The starting design was a nanobody modelled against phosphoribosylpyrophosphate synthetase from a Bacteroidota bacterium. Every structure and binding outcome here was a prediction from a computed interface, never a measurement.

Target sequence: MITQRSSVGFDTLYDAIEQAKREGYSIEFVINERGFLDPDSGKTYLPESITAMEVIRIDAPYSEPDAQSILYLLQTVDGRRGWVSDAYGPYSNETLAGHLSRIVENFNSES

Starting nanobody: QVQLQESGGGLVQPGGSLRLSCAASGTGSRLNAMGWYRQAPGKERELVASILPGGSTRYAESVEGRFTISRDNVKNTLYLQMNSLKPEDTAMYYCRDFYTDSWGQGTQVTVSS

Predicted structure:
Amino acid sequence: MITQRSSVGFDTLYDAIEQAKREGYSIEFVINERGFLDPDSGKTYLPESITAMEVIRIDAPYSEPDAQSILYLLQTVDGRRGWVSDAYGPYSNETLAGHLSRIVENFNSES
Amino acid sequence: QVQLQESGGGLVQPGGSLRLSCAASGTGSRLNAMGWYRQAPGKERELVASILPGGSTRYAESVEGRFTISRDNVKNTLYLQMNSLKPEDTAMYYCRDFYTDSWGQGTQVTVSS
């Protein structure tokens, strides 16, 4: 399932990530060509293996009005929980967008 | 396709230091997210250190404070500085490019008195 969380309680991406970790989203997923890698376990989760996604938009501070970040909280089919942000993509965000589209498509086909 | 080649392993006494290098070549990687893994005989391969896309570094608890991961984006090379080495650090060390999920061939580190 896909949900959105209000950004009102988060001043920065860092604060949102720290709160996510406290909520049990402990994996910092790395985007690879196939999906979402957990470097600690070495396992890559395909987008189709994501069972829940929560989206948190972090609005830019007044001094940087065009700087916006999105934090995605992901739950996997084997019950693991982690996060990924579009702000931490050092290469094209097209790969992330493709993975996210497959997550959305998979949820829509299962609804 | 990225190609990774590790070097810098060897035999060292306890308390010694080594610096491992992982040279990256080919297409598909910019050394943005990579890690060092190690595998001792009879054990599973484990993450030792990583640099993640946001630039943060992470270390296995057993090596924190002793090992330092770094990269040189001009040379396309990932490094692992290993200080205060212990016999339990003996393993084959591998680098991994997370984006392409590519591995190097490994470099042996042996810590023996």
């Amino acid at each position: 399932m896909i949900t959105q969380r209000s950004s009102v309680g988060f001043d920065t991406l860092y604060d949102a990530i720290e709160q996510a970790k406290r909520e049990g989203y402990s994996i910092e997923f790395v985007i690879n060509e196939r999906g979402f890698l957990d470097p600690d376990s070495g396992k890559t989760y395909l987008p189709e293996s994501i069972t829940a996604m929560e989206v948190i938009r972090i609005d830019a501070p007044y001094s940087e009005p065009d700087a916006q970040s999105i934090l995605y909280l992901l739950q996997t089919v084997d019950g693991r929980r982690g996060w990924v942000s579009d702000a931490y993509g050092p290469y094209s965000n097209e790969t992330l967008a493709g993975h996210l589209s497959r997550i959305v498509e998979n949820f829509n086909s299962e609804s | 396709q990225v190609q990774l080649q590790e070097s810098g392993g060897g035999l060292v006494q306890p308390g010694g230091s080594l610096r491992l290098s992982c040279a990256a070549s080919g297409t598909g990687s910019r050394l943005n997210a990579m890690g060092w893994y190690r595998q001792a005989p009879g054990k599973e391969r484990e993450l030792v250190a990583s640099i993640l896309p946001g630039g943060s570094t992470r270390y296995a608890e057993s090596v924190e404070g002793r090992f330092t991961i770094s990269r040189d984006n001009v040379k396309n090379t990932l490094y692992l500085q290993m200080n205060s080495l212990k016999p339990e650090d003996t393993a084959m060390y591998y680098c991994r490019d997370f984006y392409t999920d590519s591995w190097g061939q490994g470099t042996q580190v042996t810590v023996s008195s």

Numbering is sequential along each chain, with no antibody scheme, and residues are the binder's unless marked as the target's.

The nanobody sat mostly against target loops. In CDR3, Phe98 rested on target Val30, Leu37 and Pro39, with Tyr99 beside target Asn32, Glu33 and Thr95. CDR2 reached target Glu28, Val30 and Tyr88, and CDR1 touched target Pro90. From the framework, Tyr37 hydrogen-bonded to the backbone of target Pro39, and Leu47 lay against target Pro39 and Asp40. This design was the first lead.

## Candidate 1: Ser56Arg

Ser56, in CDR2, only grazed target Glu28. The takeaway for Ser56Arg was that predicted binding improved, making it the current lead. Arginine formed a salt bridge with target Glu28 and lay against target Tyr88. The longer side chain probably helped by adding contact where serine offered little.

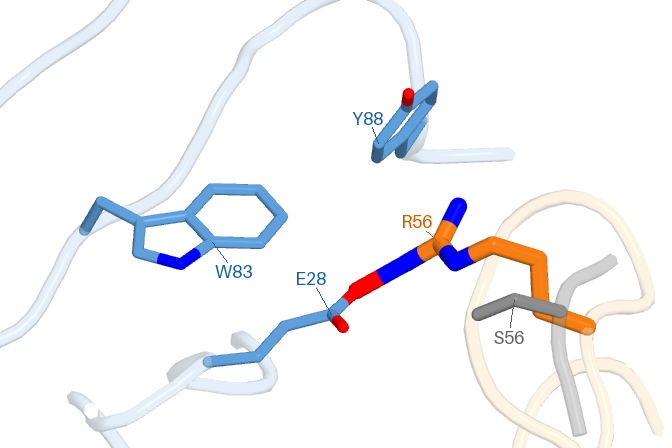
Ser56Arg with target Glu28, Trp83 and Tyr88, showing the old side chain in gray, the new in orange and target residues in blue. Each close-up shows one of several predicted models, with close polar atoms joined by dashes; the text counts only contacts that most of the models share.

## Candidate 2: Arg58Ser and Tyr99Val

In the current lead, CDR2's Arg58 paired with target Asp40. Tyr99 contacted target Asn32, Glu33, Tyr91 and Thr95, hydrogen-bonding to Thr95 and, backbone to backbone, to Glu33. As I saw it, these replacements were a large loss for predicted binding, and the lead stood. No reliable pose emerged. Losing either the charge or the ring could have been responsible.

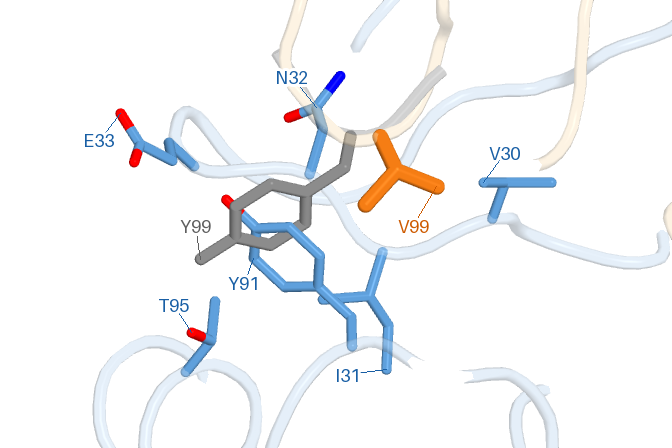
Tyr99Val with target Val30, Ile31, Asn32, Glu33, Tyr91 and Thr95.

## Candidate 3: Pro53Arg

Pro53, in CDR2, rested on target Val30 and Tyr88. The Pro53Arg variant was expected to bind less tightly than the current lead and was dropped. Arginine instead touched target Gly89 and Pro90, hydrogen-bonding to the Gly89 backbone. A flexible, charged side chain may have suited this largely nonpolar patch poorly.

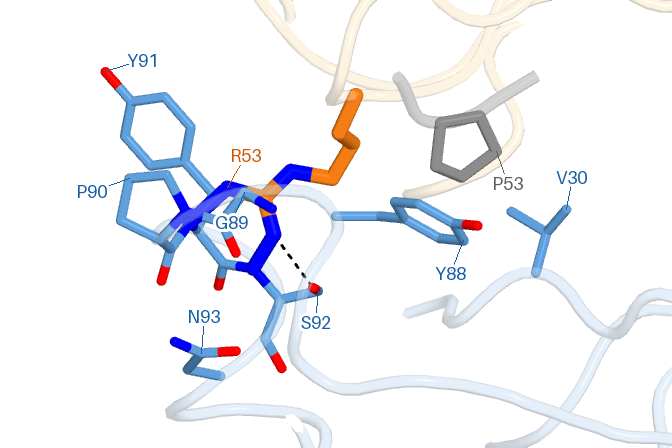
Pro53Arg with target Val30, Tyr88, Gly89, Pro90 and Tyr91.

## Candidate 4: Asp101Glu

Asp101, in CDR3, formed a salt bridge with target Arg34. Predicted affinity for Asp101Glu went up, and it became the current lead. Glutamate kept the bridge, touched target Asn32 and hydrogen-bonded to target Thr44. Phe98 gained a backbone hydrogen bond to target Asn32, while Arg96 left target Leu37. One extra methylene apparently let the same charge reach more partners.

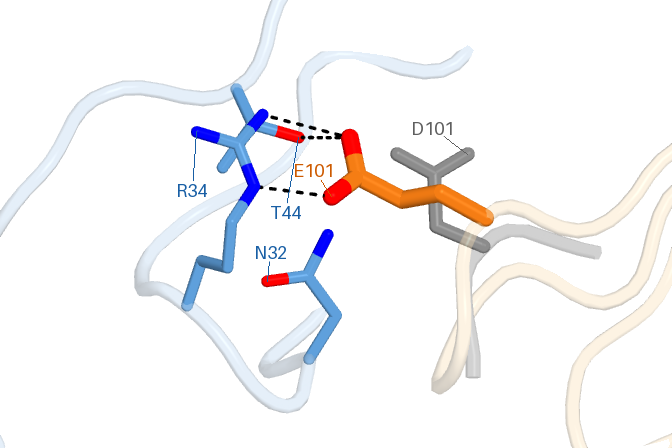
Asp101Glu with target Asn32, Arg34 and Thr44.

## Candidate 5: Leu52Phe and Glu101Gln

Leu52, in CDR2, only brushed target Glu28 and Val30, while Glu101 engaged target Asn32, Arg34 and Thr44. The modelled grip of the double variant loosened sharply, so neither replacement was kept. The complex could not be placed with confidence. Neutralizing the partner of target Arg34 was a plausible cause, though the bulkier residue at 52 could also have contributed.

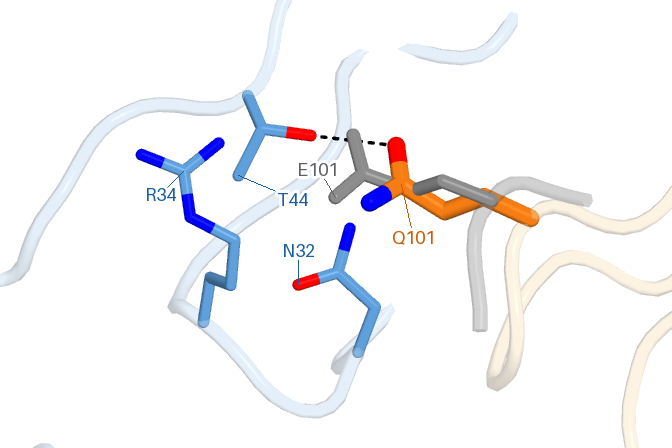
Glu101Gln with target Asn32, Arg34 and Thr44.

## Candidate 6: Asn32Leu

The binder's Asn32, in CDR1, made only glancing contact with target Tyr91. The takeaway for Asn32Leu was that predicted binding held steady, leaving the lead unchanged. Leucine settled against target Pro90, a nonpolar contact that seemed too peripheral to matter.

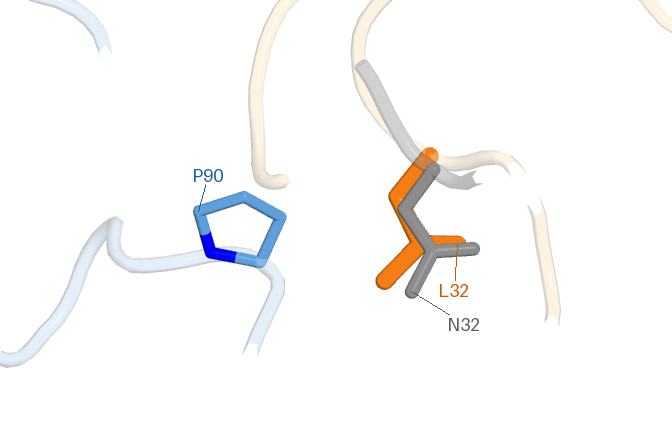
Asn32Leu with target Pro90.

## Candidate 7: Arg58Asn and Phe98Ile

Arg58 paired with target Asp40. Phe98 covered target Val30, Leu37 and Pro39, and its backbone bonded to target Asn32. To my reading, this pair was a heavy loss for predicted binding, and it was discarded. There was no dependable pose to inspect. Isoleucine might not have filled the ring's hydrophobic seat, but that effect could not be separated from losing Arg58.

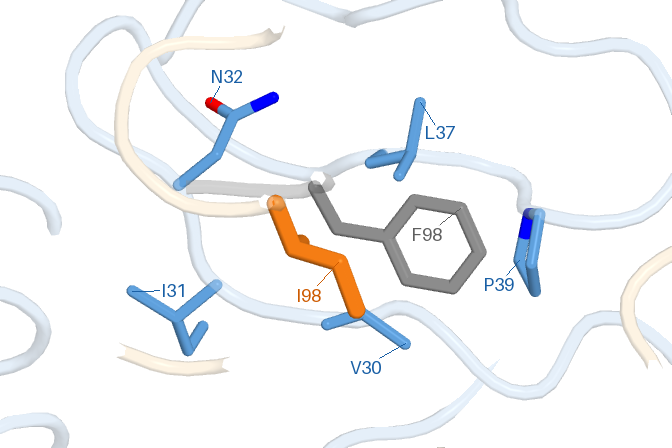
Phe98Ile with target Val30, Ile31, Asn32, Leu37 and Pro39.

## Candidate 8: Tyr99Leu

Tyr99 lay against target Asn32, Glu33 and Thr95, with hydrogen bonds to the latter two. Tyr99Leu was predicted to bind less tightly than the current lead, which stayed in place. Only the backbone bond to target Glu33 survived. That suggested the tyrosine side chain contributed packing and a polar contact that leucine could not supply.

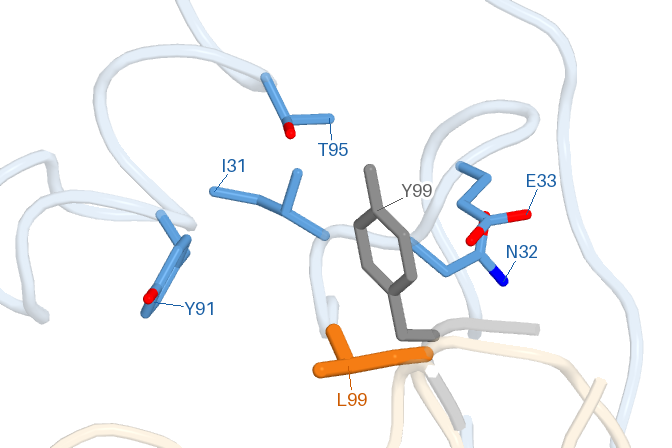
Tyr99Leu with target Ile31, Asn32, Glu33, Tyr91 and Thr95.

## Candidate 9: Arg56Lys

Arg56 bridged to target Glu28 and leaned on target Tyr88. Predicted affinity for Arg56Lys stayed about the same, and arginine was retained. Lysine kept the bridge without the Tyr88 contact, and Arg58 switched from target Asp40 to Glu28. The Tyr88 contact therefore looked dispensable.

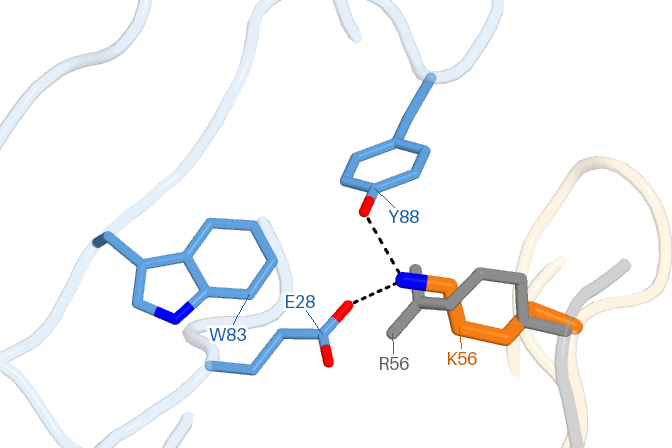
Arg56Lys with target Glu28, Trp83 and Tyr88.

## Candidate 10: Glu101Arg

Glu101 paired with target Arg34, hydrogen-bonded to target Thr44 and touched target Asn32. The computed grip of Glu101Arg loosened greatly, and the lead was unchanged. No credible pose was found. Reversing the charge would put two arginines together, so repulsion, perhaps with crowding, was the likely cause.

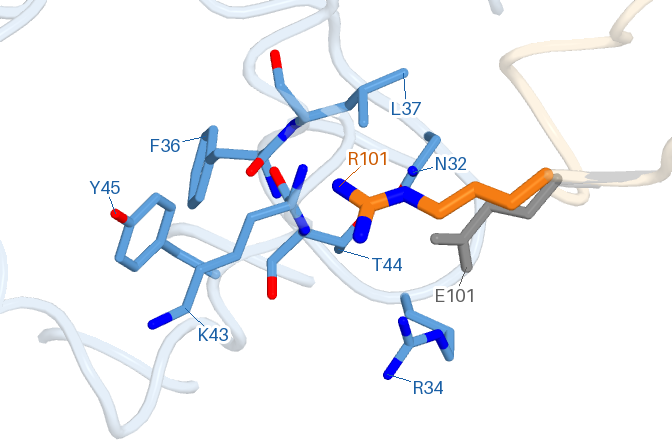
Glu101Arg laid onto the earlier design's pose, with target Asn32, Arg34, Thr44 and neighbours.

## Candidate 11: Arg56Val

This replacement again altered the arginine touching target Glu28 and Tyr88. The takeaway for Arg56Val was that predicted binding held about steady, and it was not adopted. Valine made no lasting target contact, and Tyr99 lost its packing against target Thr95. Arg58 moved from target Asp40 to Glu28, possibly compensating. The salt bridge at 56 thus seemed optional, and the contacts did not fully explain the earlier gain over serine.

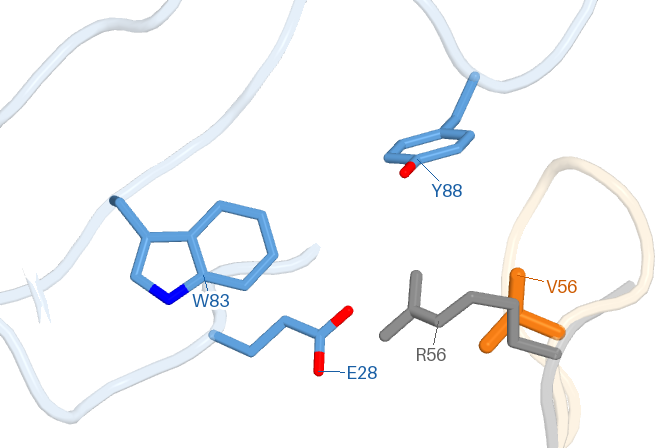
Arg56Val with target Glu28, Trp83 and Tyr88.

## Candidate 12: Tyr99His

Tyr99 spanned target Asn32, Glu33 and Thr95. In my view, Tyr99His was a loss for predicted binding, so tyrosine stayed. Histidine kept the backbone bond and packing with target Glu33 but lost target Asn32 and Thr95. A smaller ring apparently lacked tyrosine's reach.

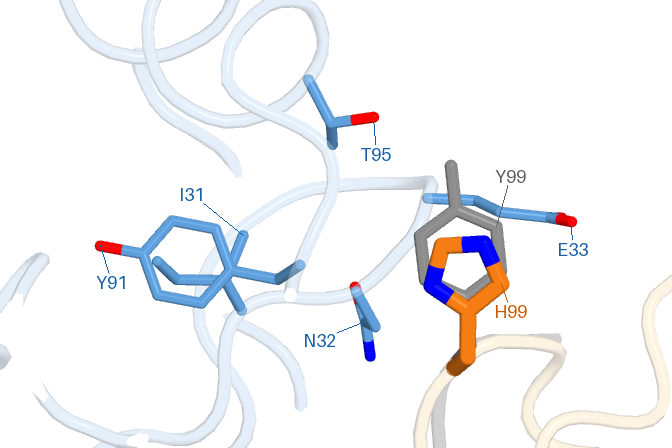
Tyr99His with target Ile31, Asn32, Glu33, Tyr91 and Thr95.

## Candidate 13: Pro53Phe

In the current lead, Pro53 rested on target Tyr88. Pro53Phe was expected to bind about as well as that lead and was not carried forward. The ring covered target Tyr88, Gly89 and Pro90, while Tyr99 stopped packing against target Thr95. There appeared to be room for an aromatic residue, though added surface alone brought no net benefit.

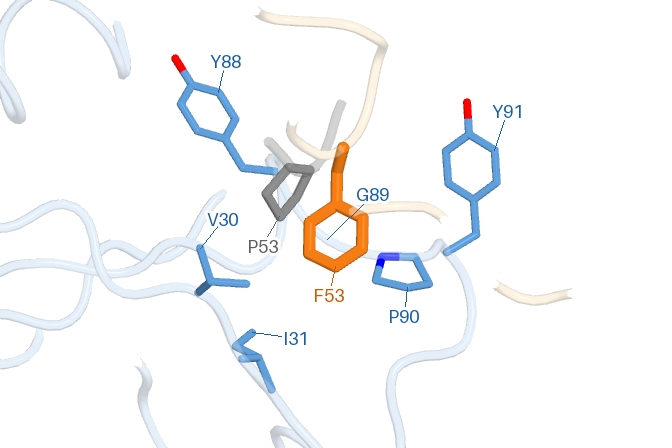
Pro53Phe with target Val30, Ile31, Tyr88, Gly89, Pro90 and Tyr91.

## Candidate 14: Leu52Arg and Pro53Tyr

Leu52 scarcely reached target Glu28 and Val30, and Pro53 touched target Tyr88. Predicted affinity for the double variant rose, and it became the current lead.

Arg52 formed a salt bridge with target Glu28, hydrogen-bonded to its backbone and lay against target Val30. Tyr53 contacted target Val30, Ile31, Tyr88, Gly89 and Pro90, and hydrogen-bonded to the Ile31 backbone. In CDR1, Arg30 gained contact with target Tyr91. Both new side chains combined packing with polar bonds, which probably helped, but neither was tested alone.

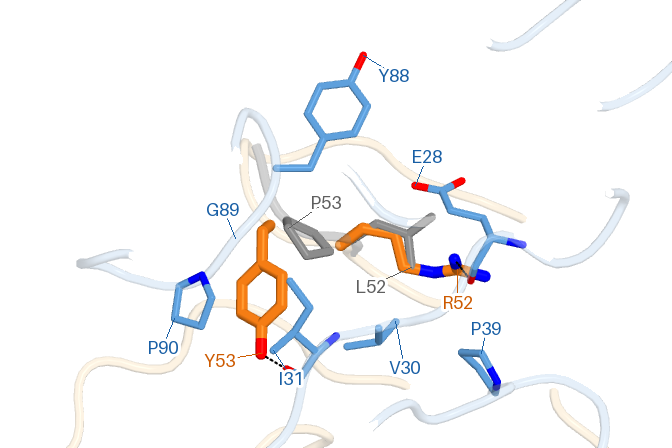
Leu52Arg and Pro53Tyr with target Glu28, Val30, Ile31, Tyr88, Gly89 and Pro90.

## Candidate 15: Asn32Phe

The binder's Asn32 still only skimmed target Tyr91. The modelled grip of Asn32Phe neither tightened nor loosened appreciably, and asparagine stayed. Phenylalanine packed against target Tyr91 as Arg30 lost that contact, so one interaction may simply have displaced another.

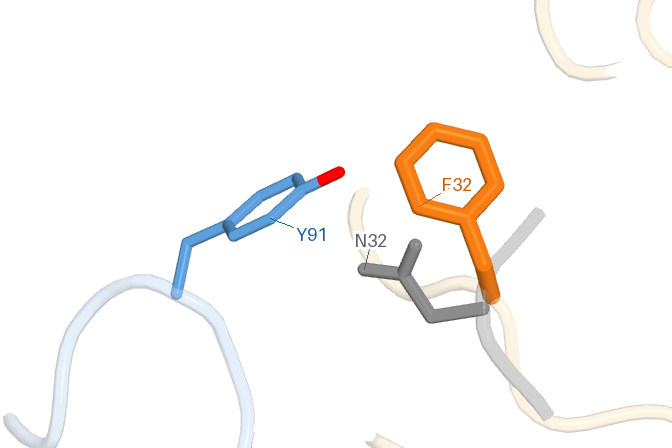
Asn32Phe with target Tyr91.

## Candidate 16: Arg56Phe

Arg56 still engaged target Glu28 and Tyr88. The takeaway for Arg56Phe was that predicted binding was essentially unchanged, and the lead remained. Phenylalanine kept the Tyr88 contact and gave up the salt bridge. With Arg52 and Arg58 also available to target Glu28, the charge at 56 was probably redundant.

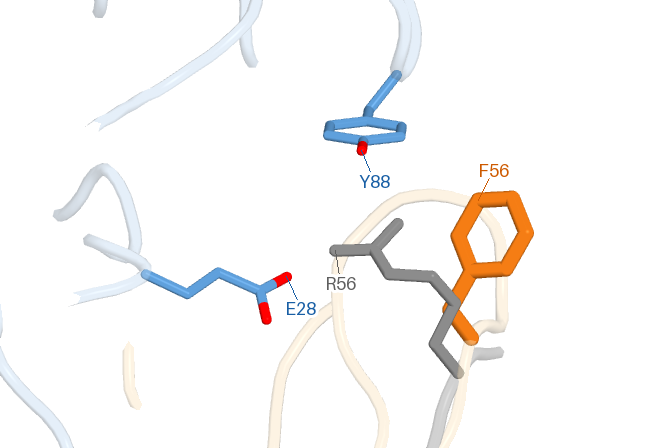
Arg56Phe with target Glu28 and Tyr88.

## Candidate 17: Arg52Ser and Tyr53Asn

Arg52 held target Glu28 and Val30, while Tyr53 bonded to target Ile31 and covered Val30 and the target's Tyr88 to Pro90 stretch. As I read it, these replacements were a loss for predicted binding, and neither was kept. Serine had no stable target contact, and asparagine touched only target Gly89 and Tyr91. The shorter pair probably could not span this surface, though each residue's share was unresolved.

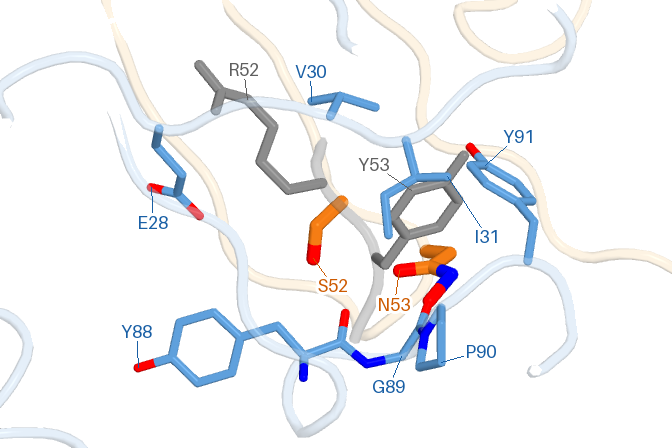
Arg52Ser and Tyr53Asn with target Glu28, Val30, Ile31, Tyr88, Gly89, Pro90 and Tyr91.

## Candidate 18: Arg58Lys

In the current lead, Arg58 paired with target Glu28. Arg58Lys was predicted to bind about equally well, and the lead did not change. Lysine preserved the bridge, although Arg30 lost contact with target Tyr91. Either long, positive side chain seemed adequate here.

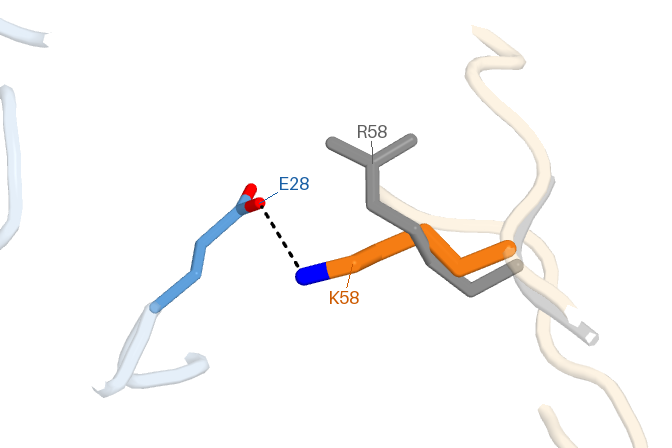
Arg58Lys with target Glu28.

## Candidate 19: Ala33Pro

Ala33, in CDR1, lightly brushed target Val30. Predicted affinity for Ala33Pro went up, making it the current lead. Proline packed against target Val30. Tyr53 gained target Ser92 while losing target Val30 and Tyr88, and Leu47 left target Asp40. A closer nonpolar fit or a stiffer loop may have helped, since the contacts alone showed no obvious net gain.

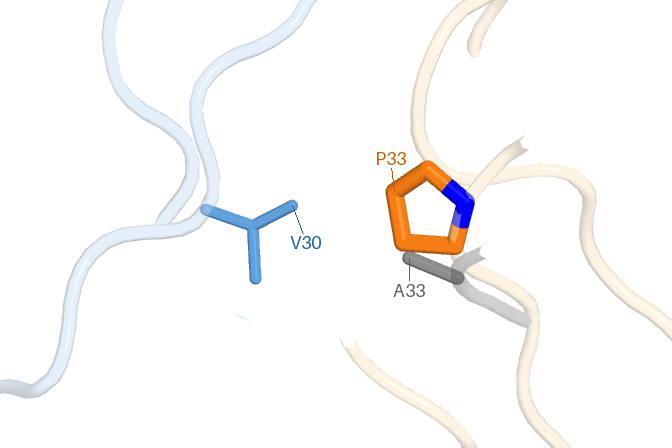
Ala33Pro with target Val30.

## The design as a whole

Candidate 19 was the best overall, carrying Ala33Pro, Leu52Arg, Pro53Tyr, Ser56Arg and Asp101Glu. Its interface was modelled with confidence, and its predicted binding was far better than the starting design's.

Final nanobody: QVQLQESGGGLVQPGGSLRLSCAASGTGSRLNPMGWYRQAPGKERELVASIRYGGRTRYAESVEGRFTISRDNVKNTLYLQMNSLKPEDTAMYYCRDFYTESWGQGTQVTVSS

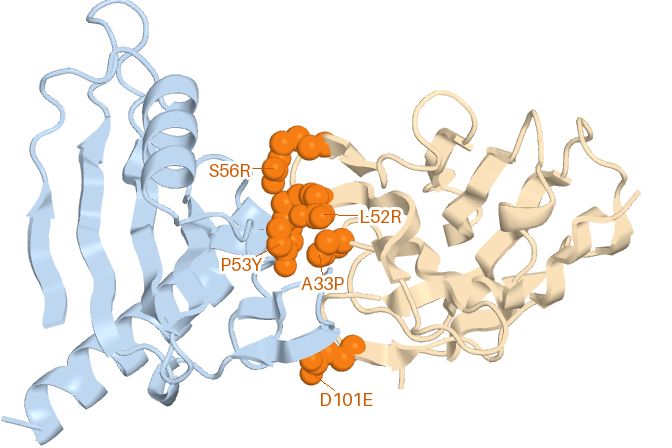
The whole final complex, with the target pale blue, the binder pale orange and side chains that differ from the start as orange spheres.

For this target, the predictions favored a hydrophobic center flanked by matched charges. Phe98 covered target Val30, Leu37 and Pro39, although its contribution was never isolated, and proline at 33 added packing on Val30. Framework Tyr37 and Leu47 stayed on target Pro39. The clearest preferences lay in CDR3: tyrosine at 99, reaching target Asn32, Glu33 and Thr95, and glutamate at 101, reaching target Arg34 and Thr44.

In CDR2, the predictions favored Arg52 and Tyr53 together, facing target Glu28 and the Ile31 backbone. Arginine or lysine served at 58. Position 56 accepted arginine, lysine, valine or phenylalanine, and larger nonpolar residues at binder position 32 made little difference.

The predictions argued against a positive charge at 101, leucine or histidine at 99, arginine at 53, and shortening 52 and 53 together. Removing the charge at 58 or 101, or the ring at 98, also looked risky, though those replacements were seen only in pairs.